Side-chain swaps in a nanobody designed against a Devosiaceae GFA protein

Target, glutathione-dependent formaldehyde-activating protein (GFA): MRQTHHGSCHCGAVSFEADVDLSAESRRCNCTYCAKTRYWKSFVGVDDIRLLAGAESLADYRAPDSLWPPDHIHHHFCKTCGVQLYSRGFLEQMGGWFYALNIAVLDGVSPQDFAKVPITYENGVQDKQMEPPEVTSYL

Starting nanobody: QVQLVESGGGLVQPRGSLRLSCAASGFTLGLYSVSWYRQAPGKEREMVSTIYFLGNKTNYSDSVKGRFTISRDNAKNTVYLHMNSLKPEDTAVYYCNAFNLYGNPWGQGTQVTVSS

Predicted starting complex, target first:
């Protein structure tokens, strides 16, 4: 069921609300950015994330090795504590702008409820994206 | 292996209805935008309808607006095309295509024939 959740970075400087269905699909990817950040993401629409505080504390990072066209993916993390919060992306094929939400930063979700979230593992290796990843246990 | 399989085609009378299904295996269809295309004999393949990645955004060609509805059931890993008020001009092979940054698989097609 789609619900509104509070999310925040570790130090509390950034907080937001997100509308997400945690029983729906989530993603982990073996691309270098996602592997290094331990990014556990769900995709939501542009109106599904609402920043409550800390706009000045959000970084805007574009990975130089991204397979996305230039300026089409923006990763936002807290400048103070480094926690990845969400990413804003654009592809015409996805209907325009959308968010990838790091569901690990949602507050008030029990470990038992996190354990129920379905995870699909994506292959982010160039020219192998339609293949399942060979190894997922570290993701 | 990545596969899309269309089904639900057949012979139908004018003003009739059909529901086409596009079922995916080997990948999660809900993370793809999905389009239906059709190709009538001697004609080029044309886009019919698209349901975008997030599921709430859809697009229709002018020739099918108001008559066709595209929908998605992620639990069944399937996209549907509900076709109402069918016309002989809708006769074609209907193809399902999934696409995102990483892939663009096609199905083999299902025949829809609207009797004249």
């Amino acid at each position: 069921m789609r619900q509104t959740h509070h999310g925040s970075c570790h130090c509390g400087a950034v907080s937001f609300e997100a509308d997400v269905d945690l029983s729906a699909e989530s993603r982990r990817c073996n691309c270098t950015y996602c592997a290094k950040t331990r990014y556990w993401k769900s995709f939501v629409g542009v109106d599904d994330i609402r920043l409550l505080a800390g706009a000045e504390s959000l970084a805007d990072y574009r990975a130089p090795d991204s397979l996305w066209p230039p300026d089409h993916i923006h990763h936002h993390f807290c400048k103070t504590c480094g926690v990845q919060l969400y990413s804003r992306g654009f592809l015409e094929q996805m209907g325009g702008w959308f968010y990838a939400l790091n569901i690990a930063v949602l507050d008030g979700v029990s470990p038992q409820d996190f354990a129920k979230v379905p995870i699909t593992y994506e292959n982010g290796v160039q020219d192998k994206q339609m293949e399942p990843p060979e190894v997922t246990s570290y993701l | 292996q990545v596969q899309l399989v269309e089904s639900g085609g057949g012979l139908v009378q004018p003003r009739g209805s059909l529901r086409l299904s596009c079922a995916a295996s080997g990948f999660t269809l809900g993370l793809y935008s999905v389009s239906w295309y059709r190709q009538a004999p001697g004609k080029e393949r044309e886009m019919v309808s698209t349901i975008y990645f997030l599921g709430n955004k859809t697009n229709y060609s002018d020739s099918v607006k108001g008559r066709f509805t595209i929908s998605r059931d992620n639990a069944k890993n399937t996209v549907y095309l509900h076709m109402n008020s069918l016309k002989p001009e809708d006769t074609a092979v209907y193809y399902c295509n999934a696409f995102n940054l990483y892939g663009n698989p096609w199905g083999q097609g299902t025949q829809v024939t609207v009797s004249s």

The site combines a hydrophobic patch (target F43, V44, W68, L91, M94 and F98) with polar neighbors E25, R27 and Q93. Target M94 lies in a short helix spanning E92 to M94, while Q129 and M130 occupy a loop. Numbering is sequential along each chain, not an antibody scheme. All structures and binding effects here are computed, and none is an experimental finding.

The first mutant combines Y to F at position 32 and F to R at position 53. Per the model, binding falls relative to the starting design, which remains the current lead. Binder Y32 in CDR1 touches target M130, and F53 in CDR2 rests on target F43, M94 and F98. The mutant has no reliable pose. A charge on that hydrophobic patch is a plausible cause, but the swaps are not separated.

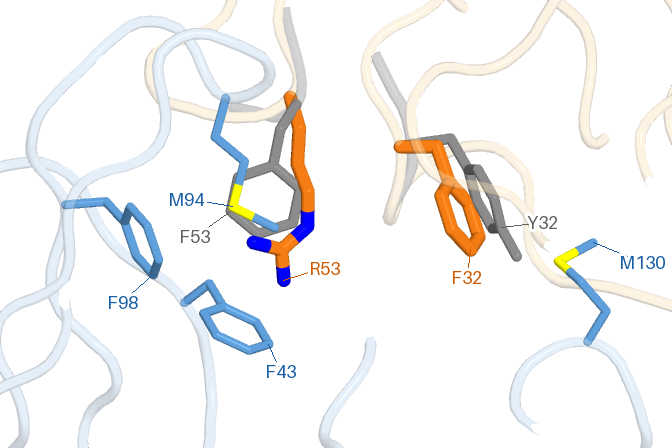
Y to F at 32 and F to R at 53, overlaid on the earlier pose near target F43, M94, F98 and M130, with old side chains gray, new ones orange and target residues blue. Only one of the repeated predictions is pictured each time, with dashes for its possible hydrogen bonds; a bond that most other predictions lack is treated as absent in the text.

Swapping S to K at position 33 is likely detrimental to binding. Binder S33, in CDR1, hydrogen-bonds to the backbone of target Q93. With lysine the model cannot place the nanobody confidently, suggesting that a long, charged chain cannot replace this short polar link.

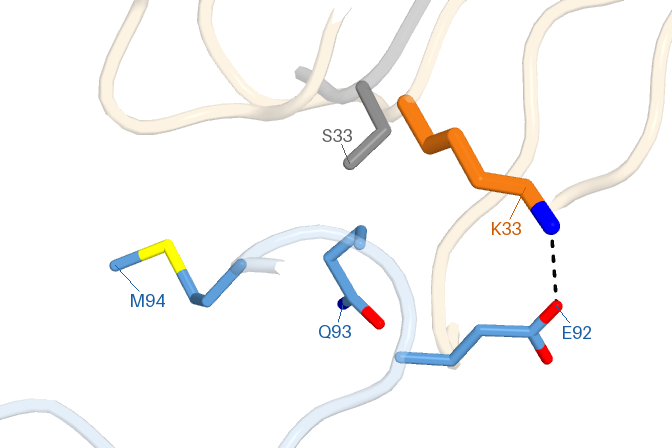
S to K at 33, beside target E92, Q93 and M94.

Taken alone, the mutant with L to F at position 101 is predicted to bind more tightly, and it becomes the current lead. This CDR3 leucine contacts target W68 and L91. Phenylalanine keeps both and adds F43, M94 and F98, so the larger ring probably fills the hydrophobic patch better. Binder Y102 also gains target C29 and E122, although Y32 leaves target M130.

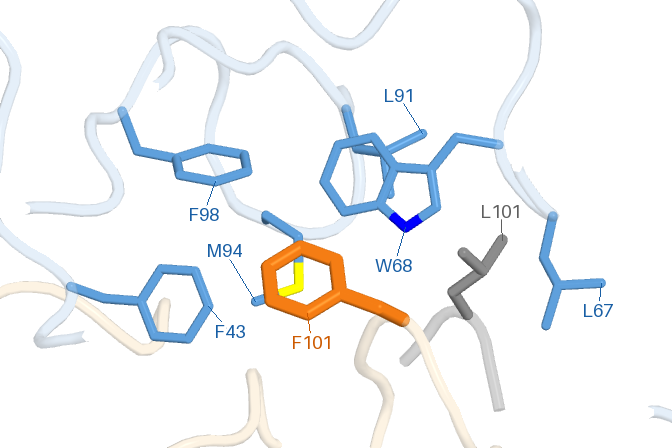
L to F at 101, among target F43, W68, L91, M94 and F98.

Once G to S at position 30 is introduced, the modelled interaction stays about the same, and the swap is set aside. The CDR1 glycine has no consistent target contact, whereas serine hydrogen-bonds to target E25. An exposed bond may gain little over bonding to water.

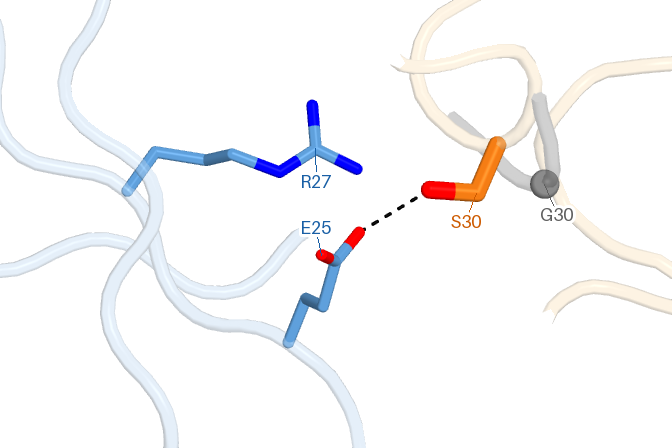
G to S at 30, near target E25 and R27.

Following S to G at position 33, predicted affinity decreases. Glycine loses the hydrogen bond to the target Q93 backbone, the pose shifts, and binder F99 and N100 come away from target M94. Together with the lysine result, this suggests that serine supplies both a useful hydroxyl and a suitable size.

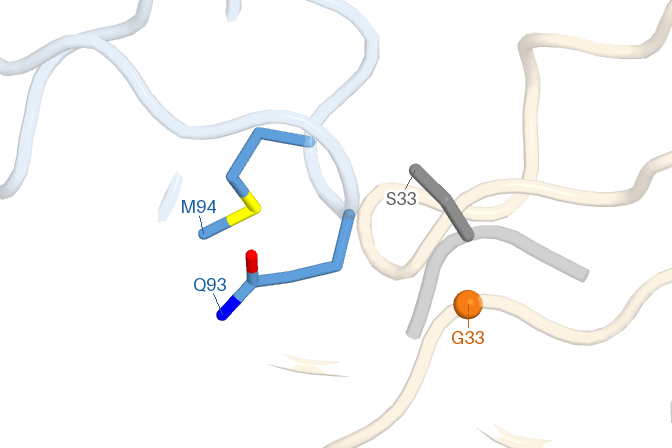
S to G at 33, beside target Q93 and M94.

With L to V at position 54 and F to W at position 99, modelled binding moves neither up nor down, so the current lead stands. In CDR2, valine keeps the leucine's contacts with target F43, V44 and F98 and adds M94. In CDR3, tryptophan covers target L91, Q93 and M94 as phenylalanine does. Both swaps preserve hydrophobic character, which may explain the tolerance.

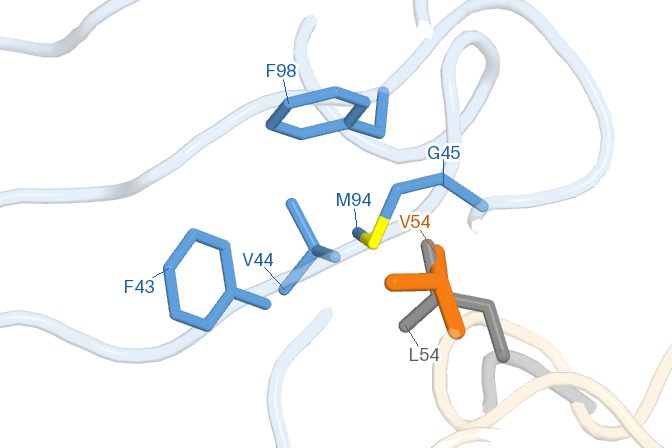
L to V at 54, near target F43, V44, M94 and F98.

Swapping Y to R at position 52 is expected to be strongly detrimental to binding. The CDR2 tyrosine lies against target Q93, M94 and G95, and the arginine mutant finds no dependable pose. A flat ring probably fits the end of this helix better than a flexible, charged chain.

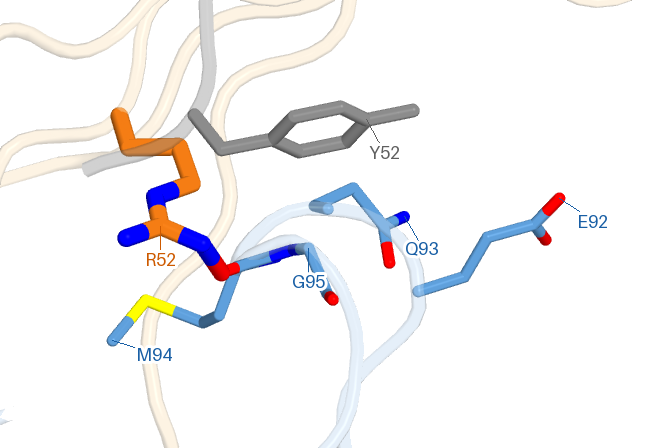
Y to R at 52, beside target E92, Q93, M94 and G95.

The mutant with L to M at position 31 and F to E at position 99 may well bind less tightly than the current lead, according to the model. Binder L31 in CDR1 contacts target E25 and R27, bonding to R27 through its own backbone, while F99 covers target L91, Q93 and M94. The mutant's placement is uncertain. Burying glutamate against hydrophobic residues could be costly, though methionine may contribute.

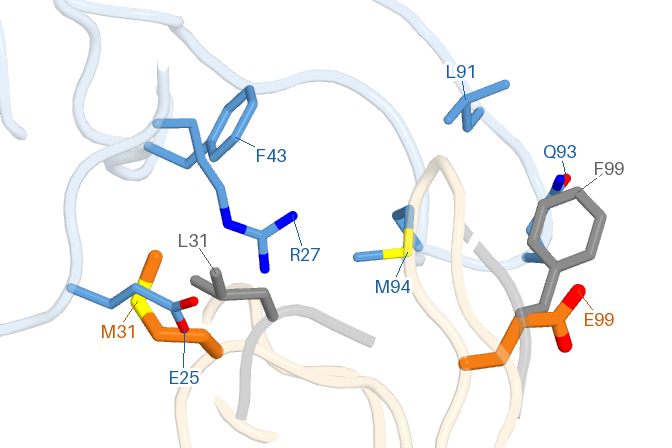
L to M at 31 and F to E at 99, with target E25, R27, L91, Q93 and M94.

Once Y to L at position 52 and P to Y at position 105 are introduced, the computed interaction weakens sharply. No credible pose remains. Leucine removes the ring lying on target Q93 through G95, and tyrosine replaces a compact CDR3 proline that touches target M130. Either could be responsible.

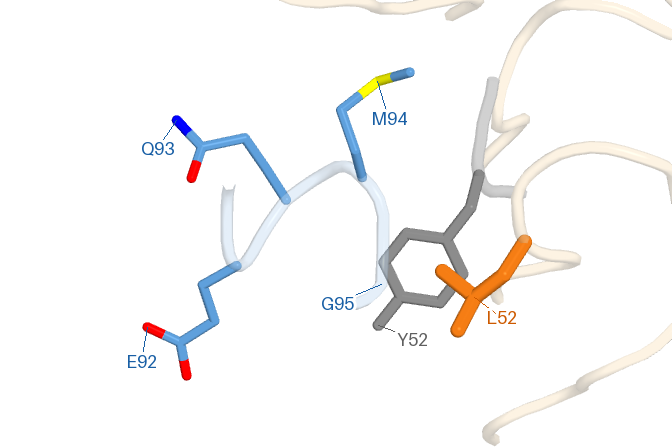
Y to L at 52, beside target E92, Q93, M94 and G95.

Following G to S at position 30 and G to N at position 103, predicted affinity increases, and both swaps enter the current lead. Glycine 103 in CDR3 only grazes target M130, whereas asparagine packs against it and hydrogen-bonds to the backbone of target Q129 and M130. Binder N100 also gains a bond to target E122. Serine 30 makes no stable contact here and was neutral alone, so asparagine is the likelier source of the gain.

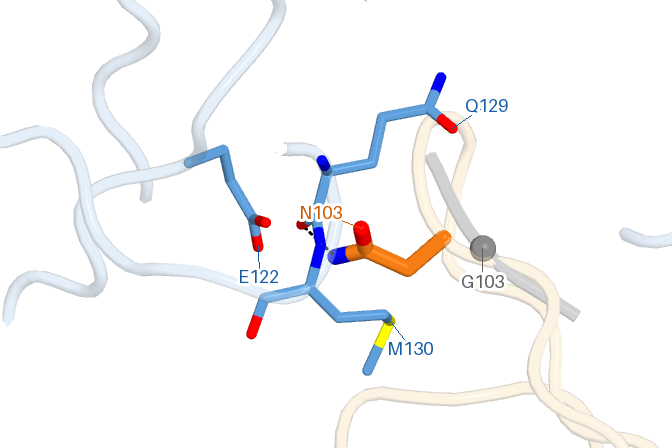
G to N at 103, near target E122, Q129 and M130.

Per the model, binding drops steeply after F to L at position 99 and P to A at position 105. Binder F99 spans target W68, L91, Q93 and M94, but leucine retains only Q93. Alanine scarcely reaches target M130, on which proline rests. Both smaller side chains give up hydrophobic contact, which probably explains the drop, though their shares are unknown.

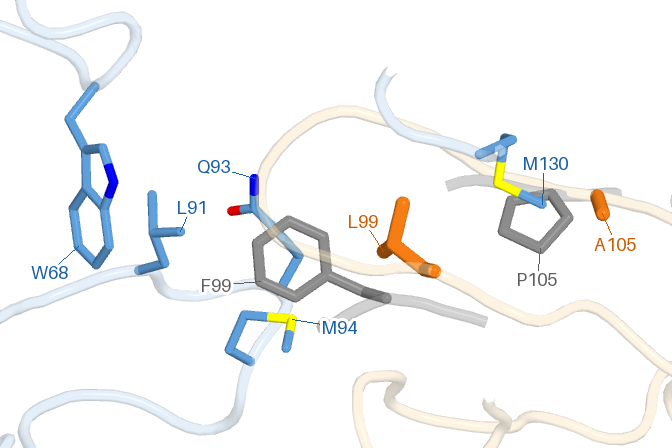
F to L at 99 and P to A at 105, with target W68, L91, Q93, M94 and M130.

Combining S to M at position 33 with F to R at position 99 is likely very detrimental to binding. The model settles on no trustworthy pose. Methionine lacks the hydroxyl for bonding to the target Q93 backbone, and arginine brings charge to target W68, L91 and M94, so both swaps are plausible causes.

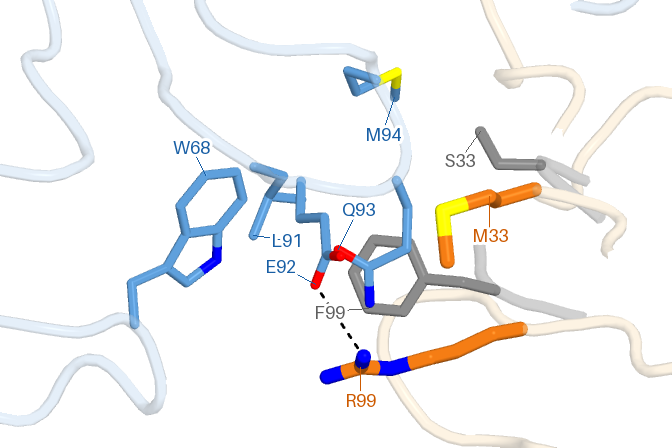
S to M at 33 and F to R at 99, with target W68, L91, Q93 and M94.

The mutant with L to S at position 29 and N to P at position 103 is predicted to bind far more tightly and becomes the current lead. Leucine 29 in CDR1 has no lasting target contact, and serine only brushes target E25, R27 and T120. Proline stays on target M130 but gives up asparagine's hydrogen bonds. The pose shifts: binder L31 releases target E25 and R27, while Y32 and the S30 backbone now hydrogen-bond to E25. The swapped residues' own contacts do not explain the gain. Reshaped loops might, but neither swap can be credited alone.

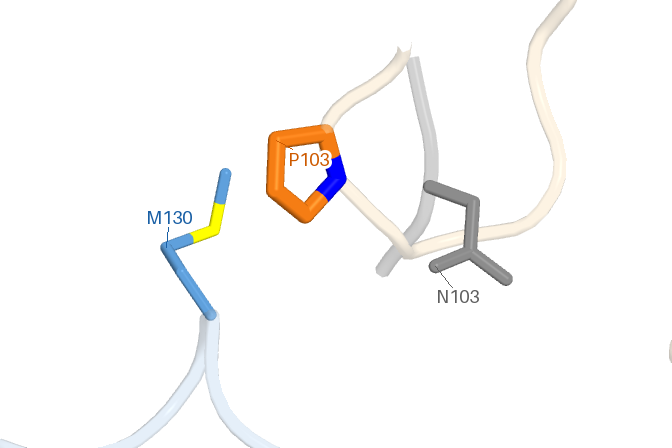
N to P at 103 beside target M130, with the old binder overlaid on the new pose.

Once Y to M at position 52 and P to A at position 103 are introduced, the modelled interaction weakens greatly. The pose becomes unreliable. Methionine removes the ring against target Q93 through G95, echoing the other swaps at 52, but losing the rigid proline on target M130 may also matter.

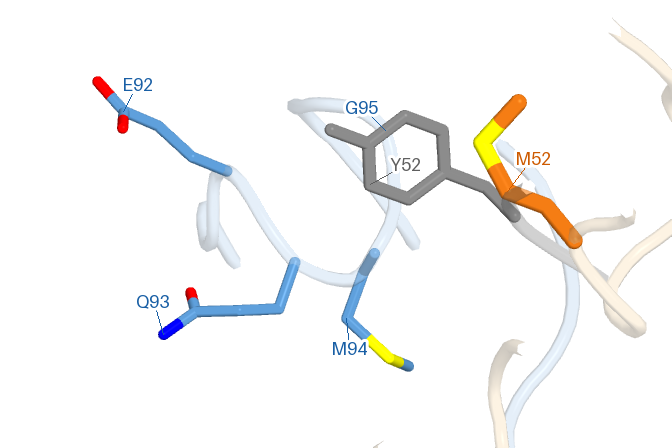
Y to M at 52, beside target E92, Q93, M94 and G95.

Following Y to F at position 32, this time alone, predicted affinity decreases. In the current lead, binder Y32 rests on target F43 and M94 and hydrogen-bonds to target E25. Phenylalanine keeps that packing and adds target R27 but cannot form the bond, suggesting that the hydroxyl matters in this pose.

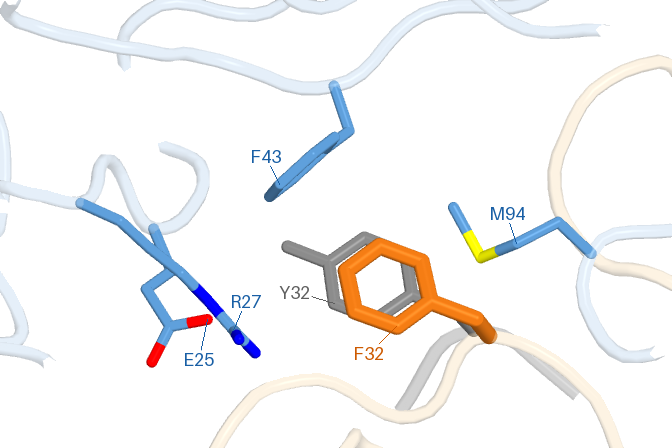
Y to F at 32, among target E25, R27, F43 and M94.

The best design overall carries L to S at position 29, G to S at position 30, G to P at position 103 and L to F at position 101. It has a confidently modelled interface and is predicted to bind far better than the starting nanobody.

Final nanobody: QVQLVESGGGLVQPRGSLRLSCAASGFTSSLYSVSWYRQAPGKEREMVSTIYFLGNKTNYSDSVKGRFTISRDNAKNTVYLHMNSLKPEDTAVYYCNAFNFYPNPWGQGTQVTVSS

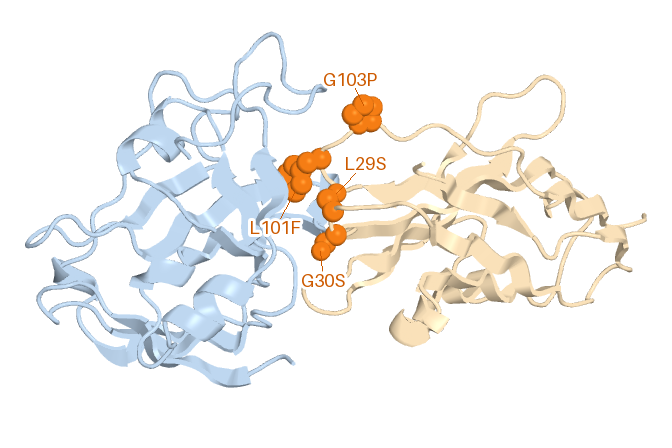
The final complex, with the target pale blue, the binder pale orange and side chains that differ from the start as orange spheres.

The predictions favor aromatic side chains around target M94: phenylalanine at binder position 101 reaching target F43 and L91, phenylalanine or possibly tryptophan at 99, and tyrosine at 52 against target Q93 through G95. Binder 54 appears to accept leucine or valine against target F43 and V44. The favored polar anchors are serine at 33, bonded to the target Q93 backbone, and tyrosine at 32, bonded to target E25. Proline at 103, on target M130, is favored in combination with serine at 29. The predictions argue against removing or enlarging the side chain at 33, dropping the hydroxyl at 32 and placing arginine at 52. Less certainly, since the evidence comes from paired swaps, they also disfavor other nonaromatic residues at 52 or 99, charge on the hydrophobic patch and replacing the proline at 105.